Client: The target is the bacterial TnpV protein: MELTYTKVGDYYIPDLALDDDTEYKIGVYGRMREKFLKEHHPGVYNRMVLFGELWKHLAEIDAACHERIDFLISVMAKQEGVTESSKASNQMEWVGRMNNIRNRAEEIVLRELVYT

The starting antibody Fv is: VH: EVQLVESGGGLVQPGGSLRLSCAASGFTISSYSMNWVRQAPGKGLEWVGEIKSEWLLGTTHYAESVKGRFTISRDDSKNSLYLQMNSLKTEDTAVYYCARGGIVLRSDLITGELLGPWGQGTTVTVSS VL: DIVMTQTPLSLSVTPGQPASISCKSSQSLGDDDIEILVNWVLQKPGQSPQRLIYENFLRSSGVPDRFSGSGSGTDFTLKISRVEAEDVGVYYCMQHSDGYTFGQGTKLEIK

Where does it sit?

Consultant: On a mostly helical surface, where hydrophobic residues such as I61, F71, V75, I108 and L113 lie among charged ones. Target residues go unprefixed, while H: and L: mark the binder's heavy and light chains, each numbered sequentially. H:W55 and H:L56 cover the area around L113, and L:E35, L:E55 and L:D98 form salt bridges with R104, R68 and R111 respectively. All structures and binding outcomes here are computed, not measured.

Client: Take the start as the reference, meaning the best design so far. The first variant combines H:T59N, L:E35F and L:E55M. H:T59 grazes T116, L:E35 pairs with R104 and rests on I108, and L:E55 pairs with R68 close to E112. Do these edits raise predicted binding?

Consultant: They don't; they lower it sharply, and no reliable pose emerges. Losing two salt bridges is a plausible cause, though the edits can't be judged separately.

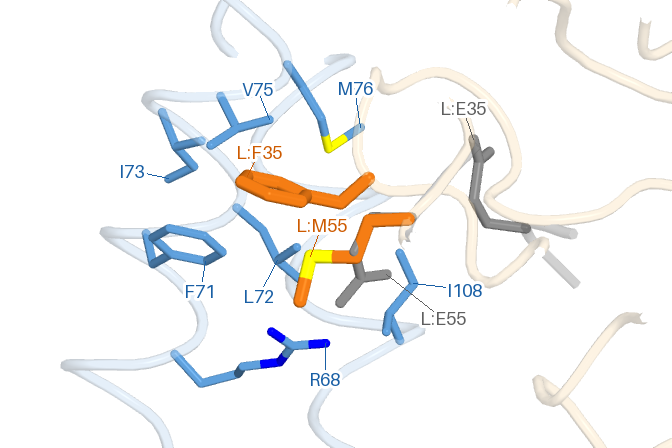
L:E35F and L:E55M near R68, F71, M76 and I108, with old side chains gray, new ones orange and target residues blue. Each close-up shows one of several predicted models, with close polar atoms joined by dashes; only those that persist from model to model count as bonds in the text.

Client: Next come L:I34Y, L:E55D and L:S97H. L:I34 brushes E107 and R111, L:E55 pairs with R68, and L:S97 has a backbone hydrogen bond with R111. Is the binder expected to attach better?

Consultant: No, it is expected to attach far less well, and it can't be placed with confidence. Perhaps the shorter aspartate reaches R68 poorly, or two new rings crowd R111.

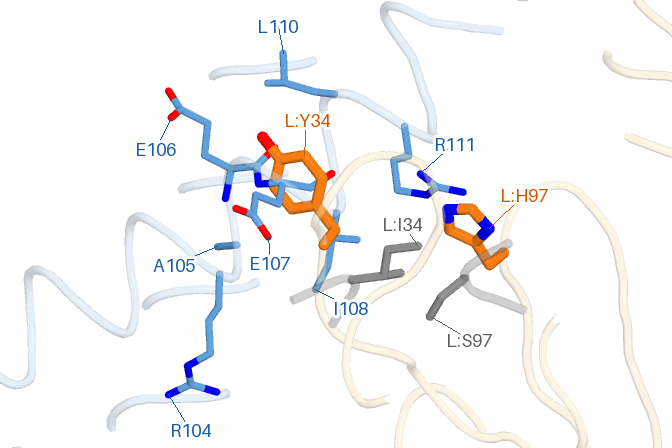
L:I34Y and L:S97H near R104, E107, I108 and R111.

Client: In CDR-L2, L:F57 lies against V75 and Q79. What's L:F57I likely to do to binding?

Consultant: Likely enhance it, so this variant becomes the reference. Isoleucine keeps both contacts and adds K78. Elsewhere, L:N56 gains a hydrogen bond to Q79, and L:E35 meets M76, though it also nears the like charge of E80. The smaller, branched side chain may let the loop settle closer to the helix.

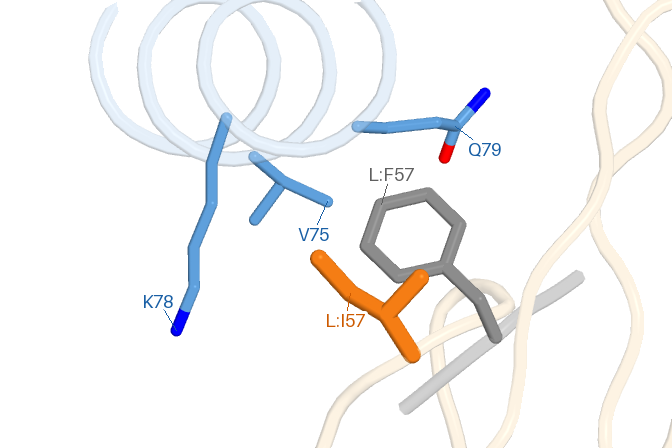
L:F57I with V75, K78 and Q79.

Client: In CDR-L1, L:I34 now rests against R111. Say whether L:I34E raises predicted binding.

Consultant: It doesn't; it lowers it greatly, leaving no dependable pose. The edit swaps a hydrophobic contact for another negative charge in an already acidic loop, which nearby E107 may repel.

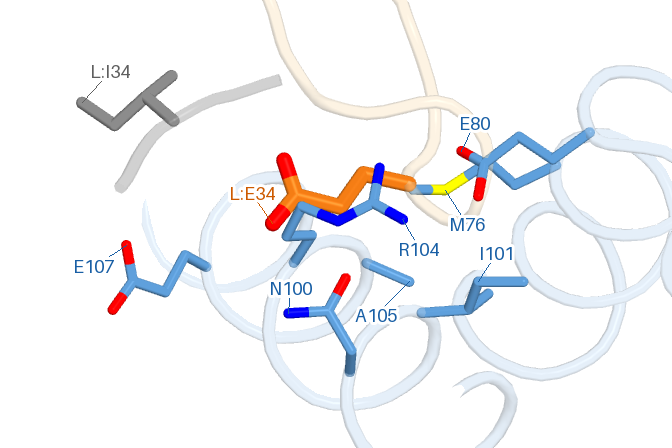
L:I34E with E80, R104 and E107 among the surrounding residues.

Client: Consider H:T111L, L:E55D and L:N56Y. H:T111 skims R68 and F71, L:E55 pairs with R68 and touches F71, and L:N56 hydrogen-bonds to Q79. Does the modelled binder attach better afterwards?

Consultant: No, it is predicted to attach much less well, with its placement uncertain. Both polar links may be disrupted. Each variant containing L:E55D fares badly, but neither isolates that edit.

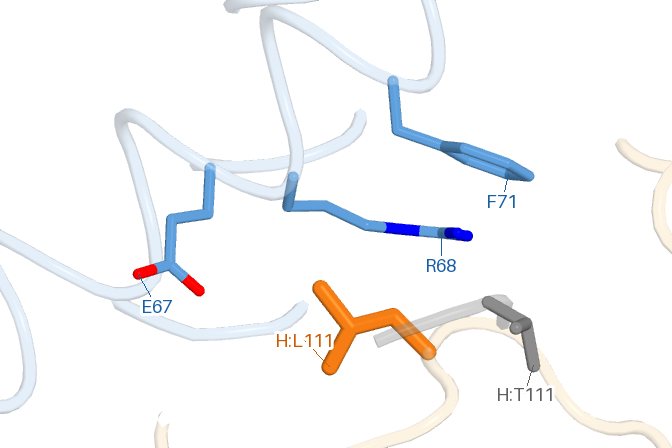
H:T111L beside E67, R68 and F71.

Client: Another variant has H:S33N, H:W55L and L:S97V. H:S33 has no stable contact. H:W55, in CDR-H2, lies against I61, A64 and L113 and has a backbone hydrogen bond with the target's H57, as L:S97 does with R111. What are these likely to do to binding?

Consultant: Likely enhance it, and all three carry into the new reference. H:N33 still has no stable contact, H:L55 sits against E60 and I61, and L:V97 rests on R111. L:L58 gains contact with V75, while H:I103 loses E112 and L:S72 loses Q79. Compact aliphatic side chains may fit these surfaces better, but no single edit can take the credit.

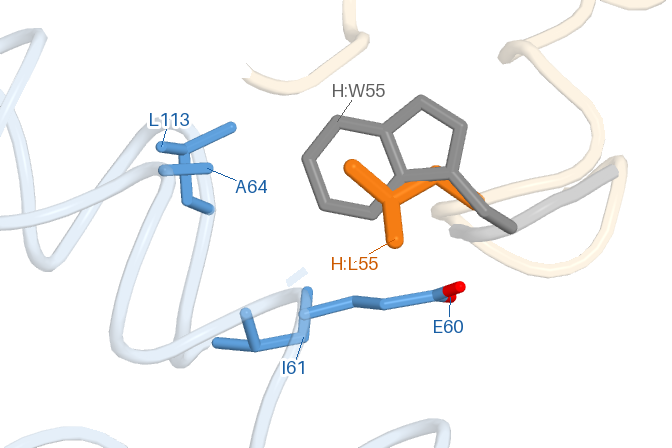
H:W55L with E60, I61, A64 and L113.

Client: L:E55, in CDR-L2, still has its salt bridge to R68. Say whether L:E55W raises computed binding.

Consultant: It doesn't; it lowers it. Tryptophan lies on I108, while L:E35 loses its own contact there. The new packing apparently can't repay the loss of the charge pair.

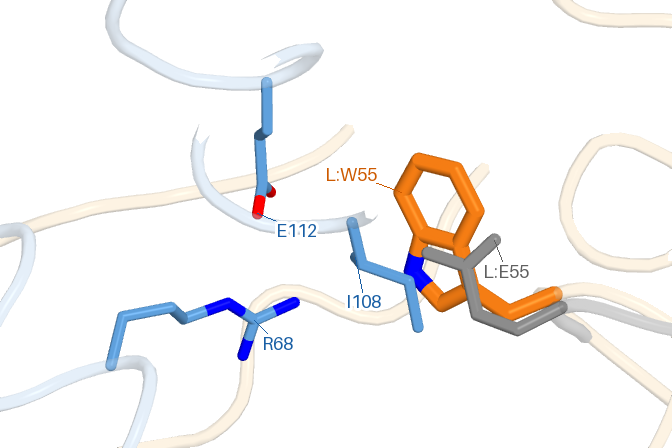
L:E55W with R68, I108 and E112.

Client: In CDR-H3, H:I110 has a backbone hydrogen bond with R68. After H:I110E, is the binder predicted to attach better?

Consultant: No, less well. The glutamate only grazes R68, and the pose shifts. L:E55 trades its R68 salt bridge for one with R111 and meets I108, and L:L37 reaches R111, but L:E35 leaves I108 and L:I57 leaves Q79. An acid near an arginine doesn't guarantee a salt bridge; this spot may prefer a nonpolar side chain.

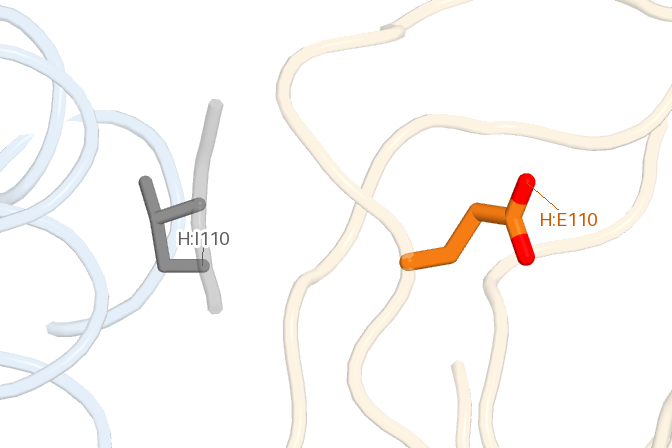
H:I110E in close-up, with no target residue near enough to be drawn.

Client: H:L55 sits against E60 and I61. What's H:L55H likely to do to binding?

Consultant: Likely diminish it. Histidine makes only glancing contact with the target's H57, E60 and I61. Its flat, polar ring probably fits against I61 less snugly than leucine does.

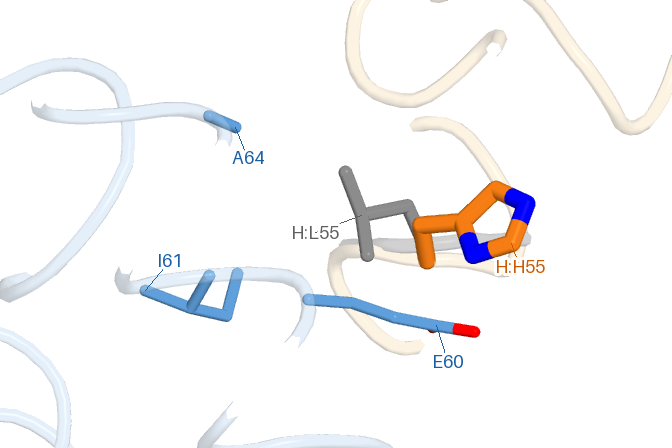
H:L55H with E60, I61 and A64.

Client: In CDR-L1, L:E35 pairs with R104 and rests on I108. Does L:E35I raise predicted binding?

Consultant: It doesn't; it lowers it substantially. Isoleucine finds no lasting contact, and the binder shifts position. That suggests the salt bridge helps hold this loop in place.

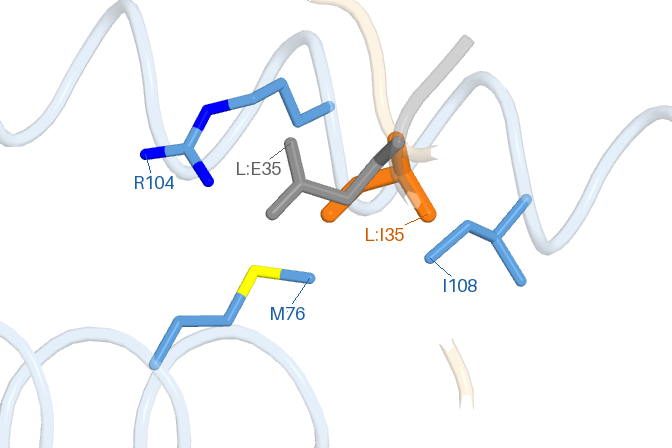
L:E35I with M76, R104 and I108.

Client: H:K52, in CDR-H2, only brushes T116. Is the binder expected to attach better after H:K52P?

Consultant: No, far less well, and no trustworthy pose is predicted. So faint a contact doesn't explain the drop. Proline restricts the backbone and removes an amide hydrogen, so it may distort the loop carrying H:L55, H:L56 and H:L57.

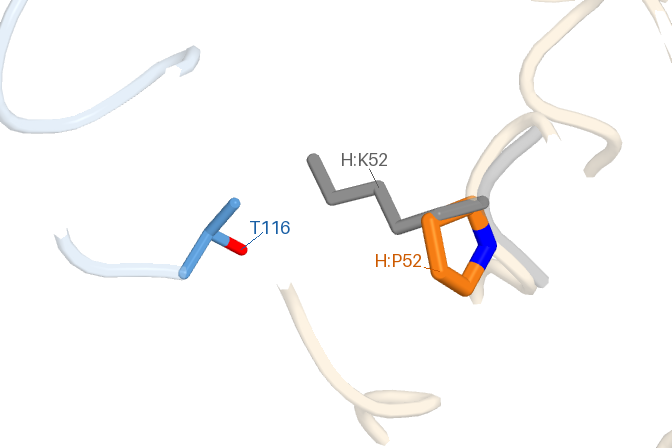
H:K52P beside T116.

Client: Back to L:E35, with its R104 salt bridge and I108 contact. What's L:E35Y likely to do to binding?

Consultant: Likely diminish it. Tyrosine lies against M76, R104 and I108, but the salt bridge is gone. Broader packing seems a poor substitute for the charge.

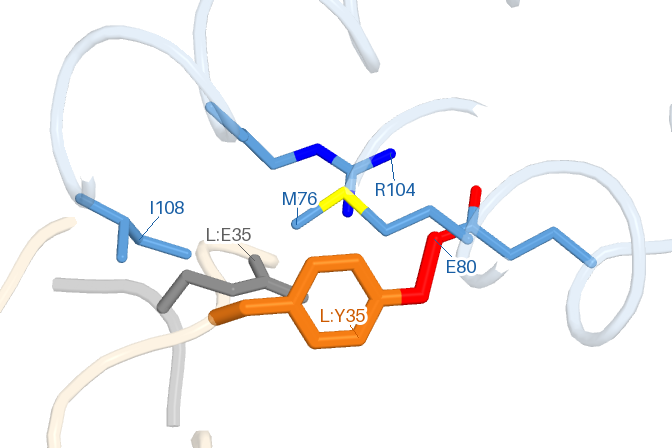
L:E35Y with M76, E80, R104 and I108.

Client: And L:E35L, replacing that same partner of R104 and I108? Say whether it raises modelled binding.

Consultant: It doesn't; it lowers it. Leucine touches M76 and I108 but not R104. Isoleucine, tyrosine and leucine all fall short of glutamate, which points to the charge. The latter two retain some packing, which may be why they cost less.

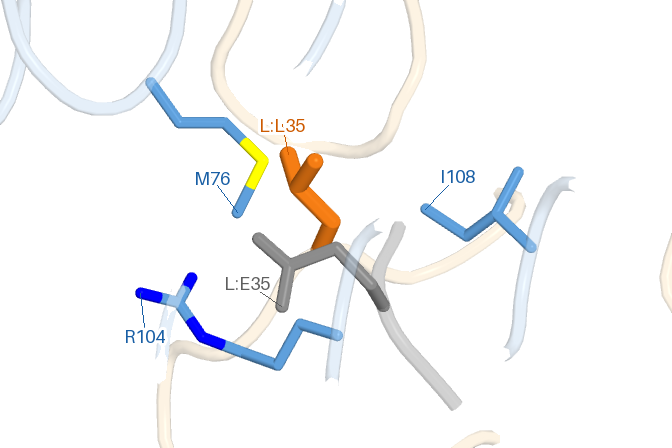
L:E35L with M76, R104 and I108.

Client: H:E113, in CDR-H3, has no stable target contact. After H:E113Q, does the binder attach better?

Consultant: Yes, it is predicted to attach better, and this variant becomes the reference. Glutamine forms a hydrogen bond with E112. The likely reason is that an amide of similar size can donate a hydrogen bond to a carboxylate that glutamate would repel.

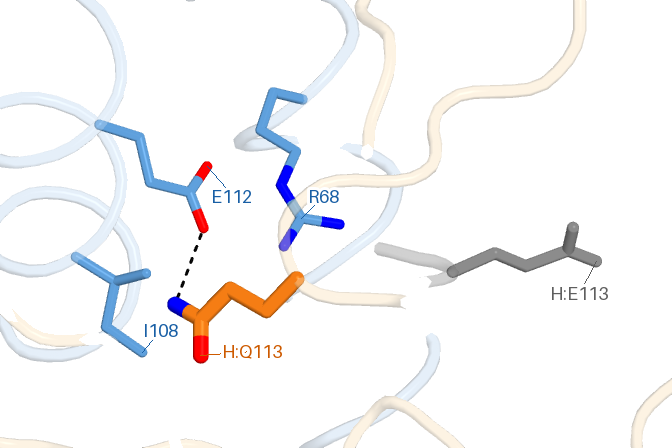
H:E113Q with R68, I108 and E112.

Client: Now take H:L57F, H:I110M and L:I34T. H:L57 lies against the target's M48 and H57, H:I110 against E67, R68 and F71, and L:I34 brushes E107 and R111. What are they likely to do to binding?

Consultant: Likely diminish it. H:F57 keeps both contacts and adds V44, and L:T34 brushes the same pair as before, but H:M110 only skims F71. Lost packing there may be responsible, although the edits aren't separated.

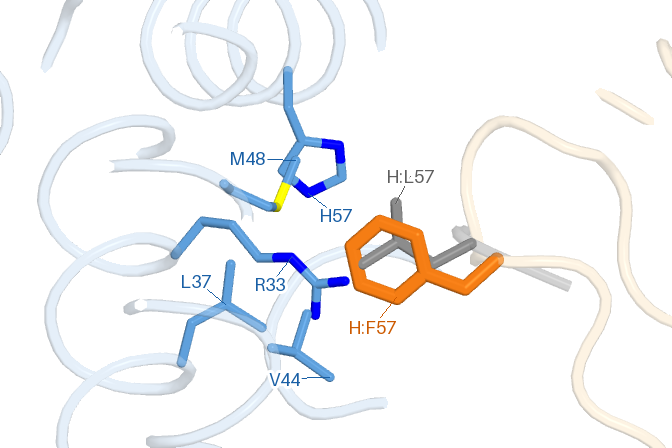
H:L57F with the target's R33, L37, V44, M48 and H57.

Client: Which design ranks best overall?

Consultant: The one carrying H:S33N, H:W55L, H:E113Q, L:F57I and L:S97V. Its predicted binding is far better than the start's, and its interface is modelled with confidence. Its sequence is: VH: EVQLVESGGGLVQPGGSLRLSCAASGFTISSYNMNWVRQAPGKGLEWVGEIKSELLLGTTHYAESVKGRFTISRDDSKNSLYLQMNSLKTEDTAVYYCARGGIVLRSDLITGQLLGPWGQGTTVTVSS VL: DIVMTQTPLSLSVTPGQPASISCKSSQSLGDDDIEILVNWVLQKPGQSPQRLIYENILRSSGVPDRFSGSGSGTDFTLKISRVEAEDVGVYYCMQHVDGYTFGQGTKLEIK

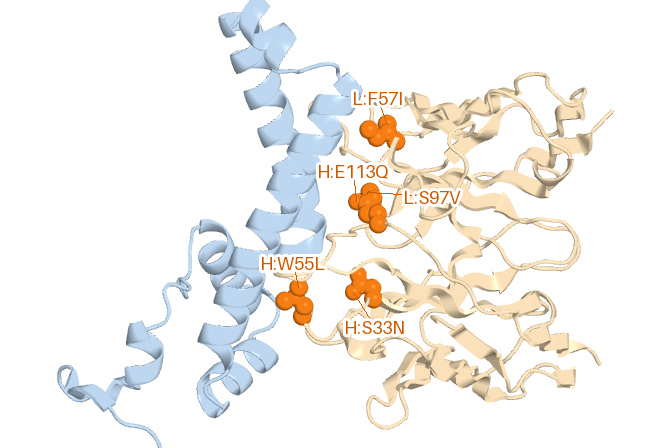
The whole final complex, with the target pale blue, the binder pale orange and side chains that differ from the start as orange spheres.

Client: So what does this target want from a binder?

Consultant: The predictions favor glutamates at L:35 and L:55, paired with R104 and R68, and neutral amides at H:113 and L:56, hydrogen-bonded to E112 and Q79.

Around those, they favor aliphatic packing. Leucines at H:55, H:56 and H:57 cover I61, L113 and M48, H:V104 meets A64 and L113, and H:I110 lies across E67, R68 and F71. On the light chain, L:L37 covers L72 and I108, and L:I57 and L:L58 share V75. Of these, only H:55, H:110 and L:57 have support from single edits.

They disfavor trading either salt bridge for hydrophobic bulk, adding acids at L:34 or H:110, and placing histidine at H:55 or proline at H:52. Negative charge appears to help where it meets an arginine squarely, while next to E112 an uncharged hydrogen-bond donor is preferred.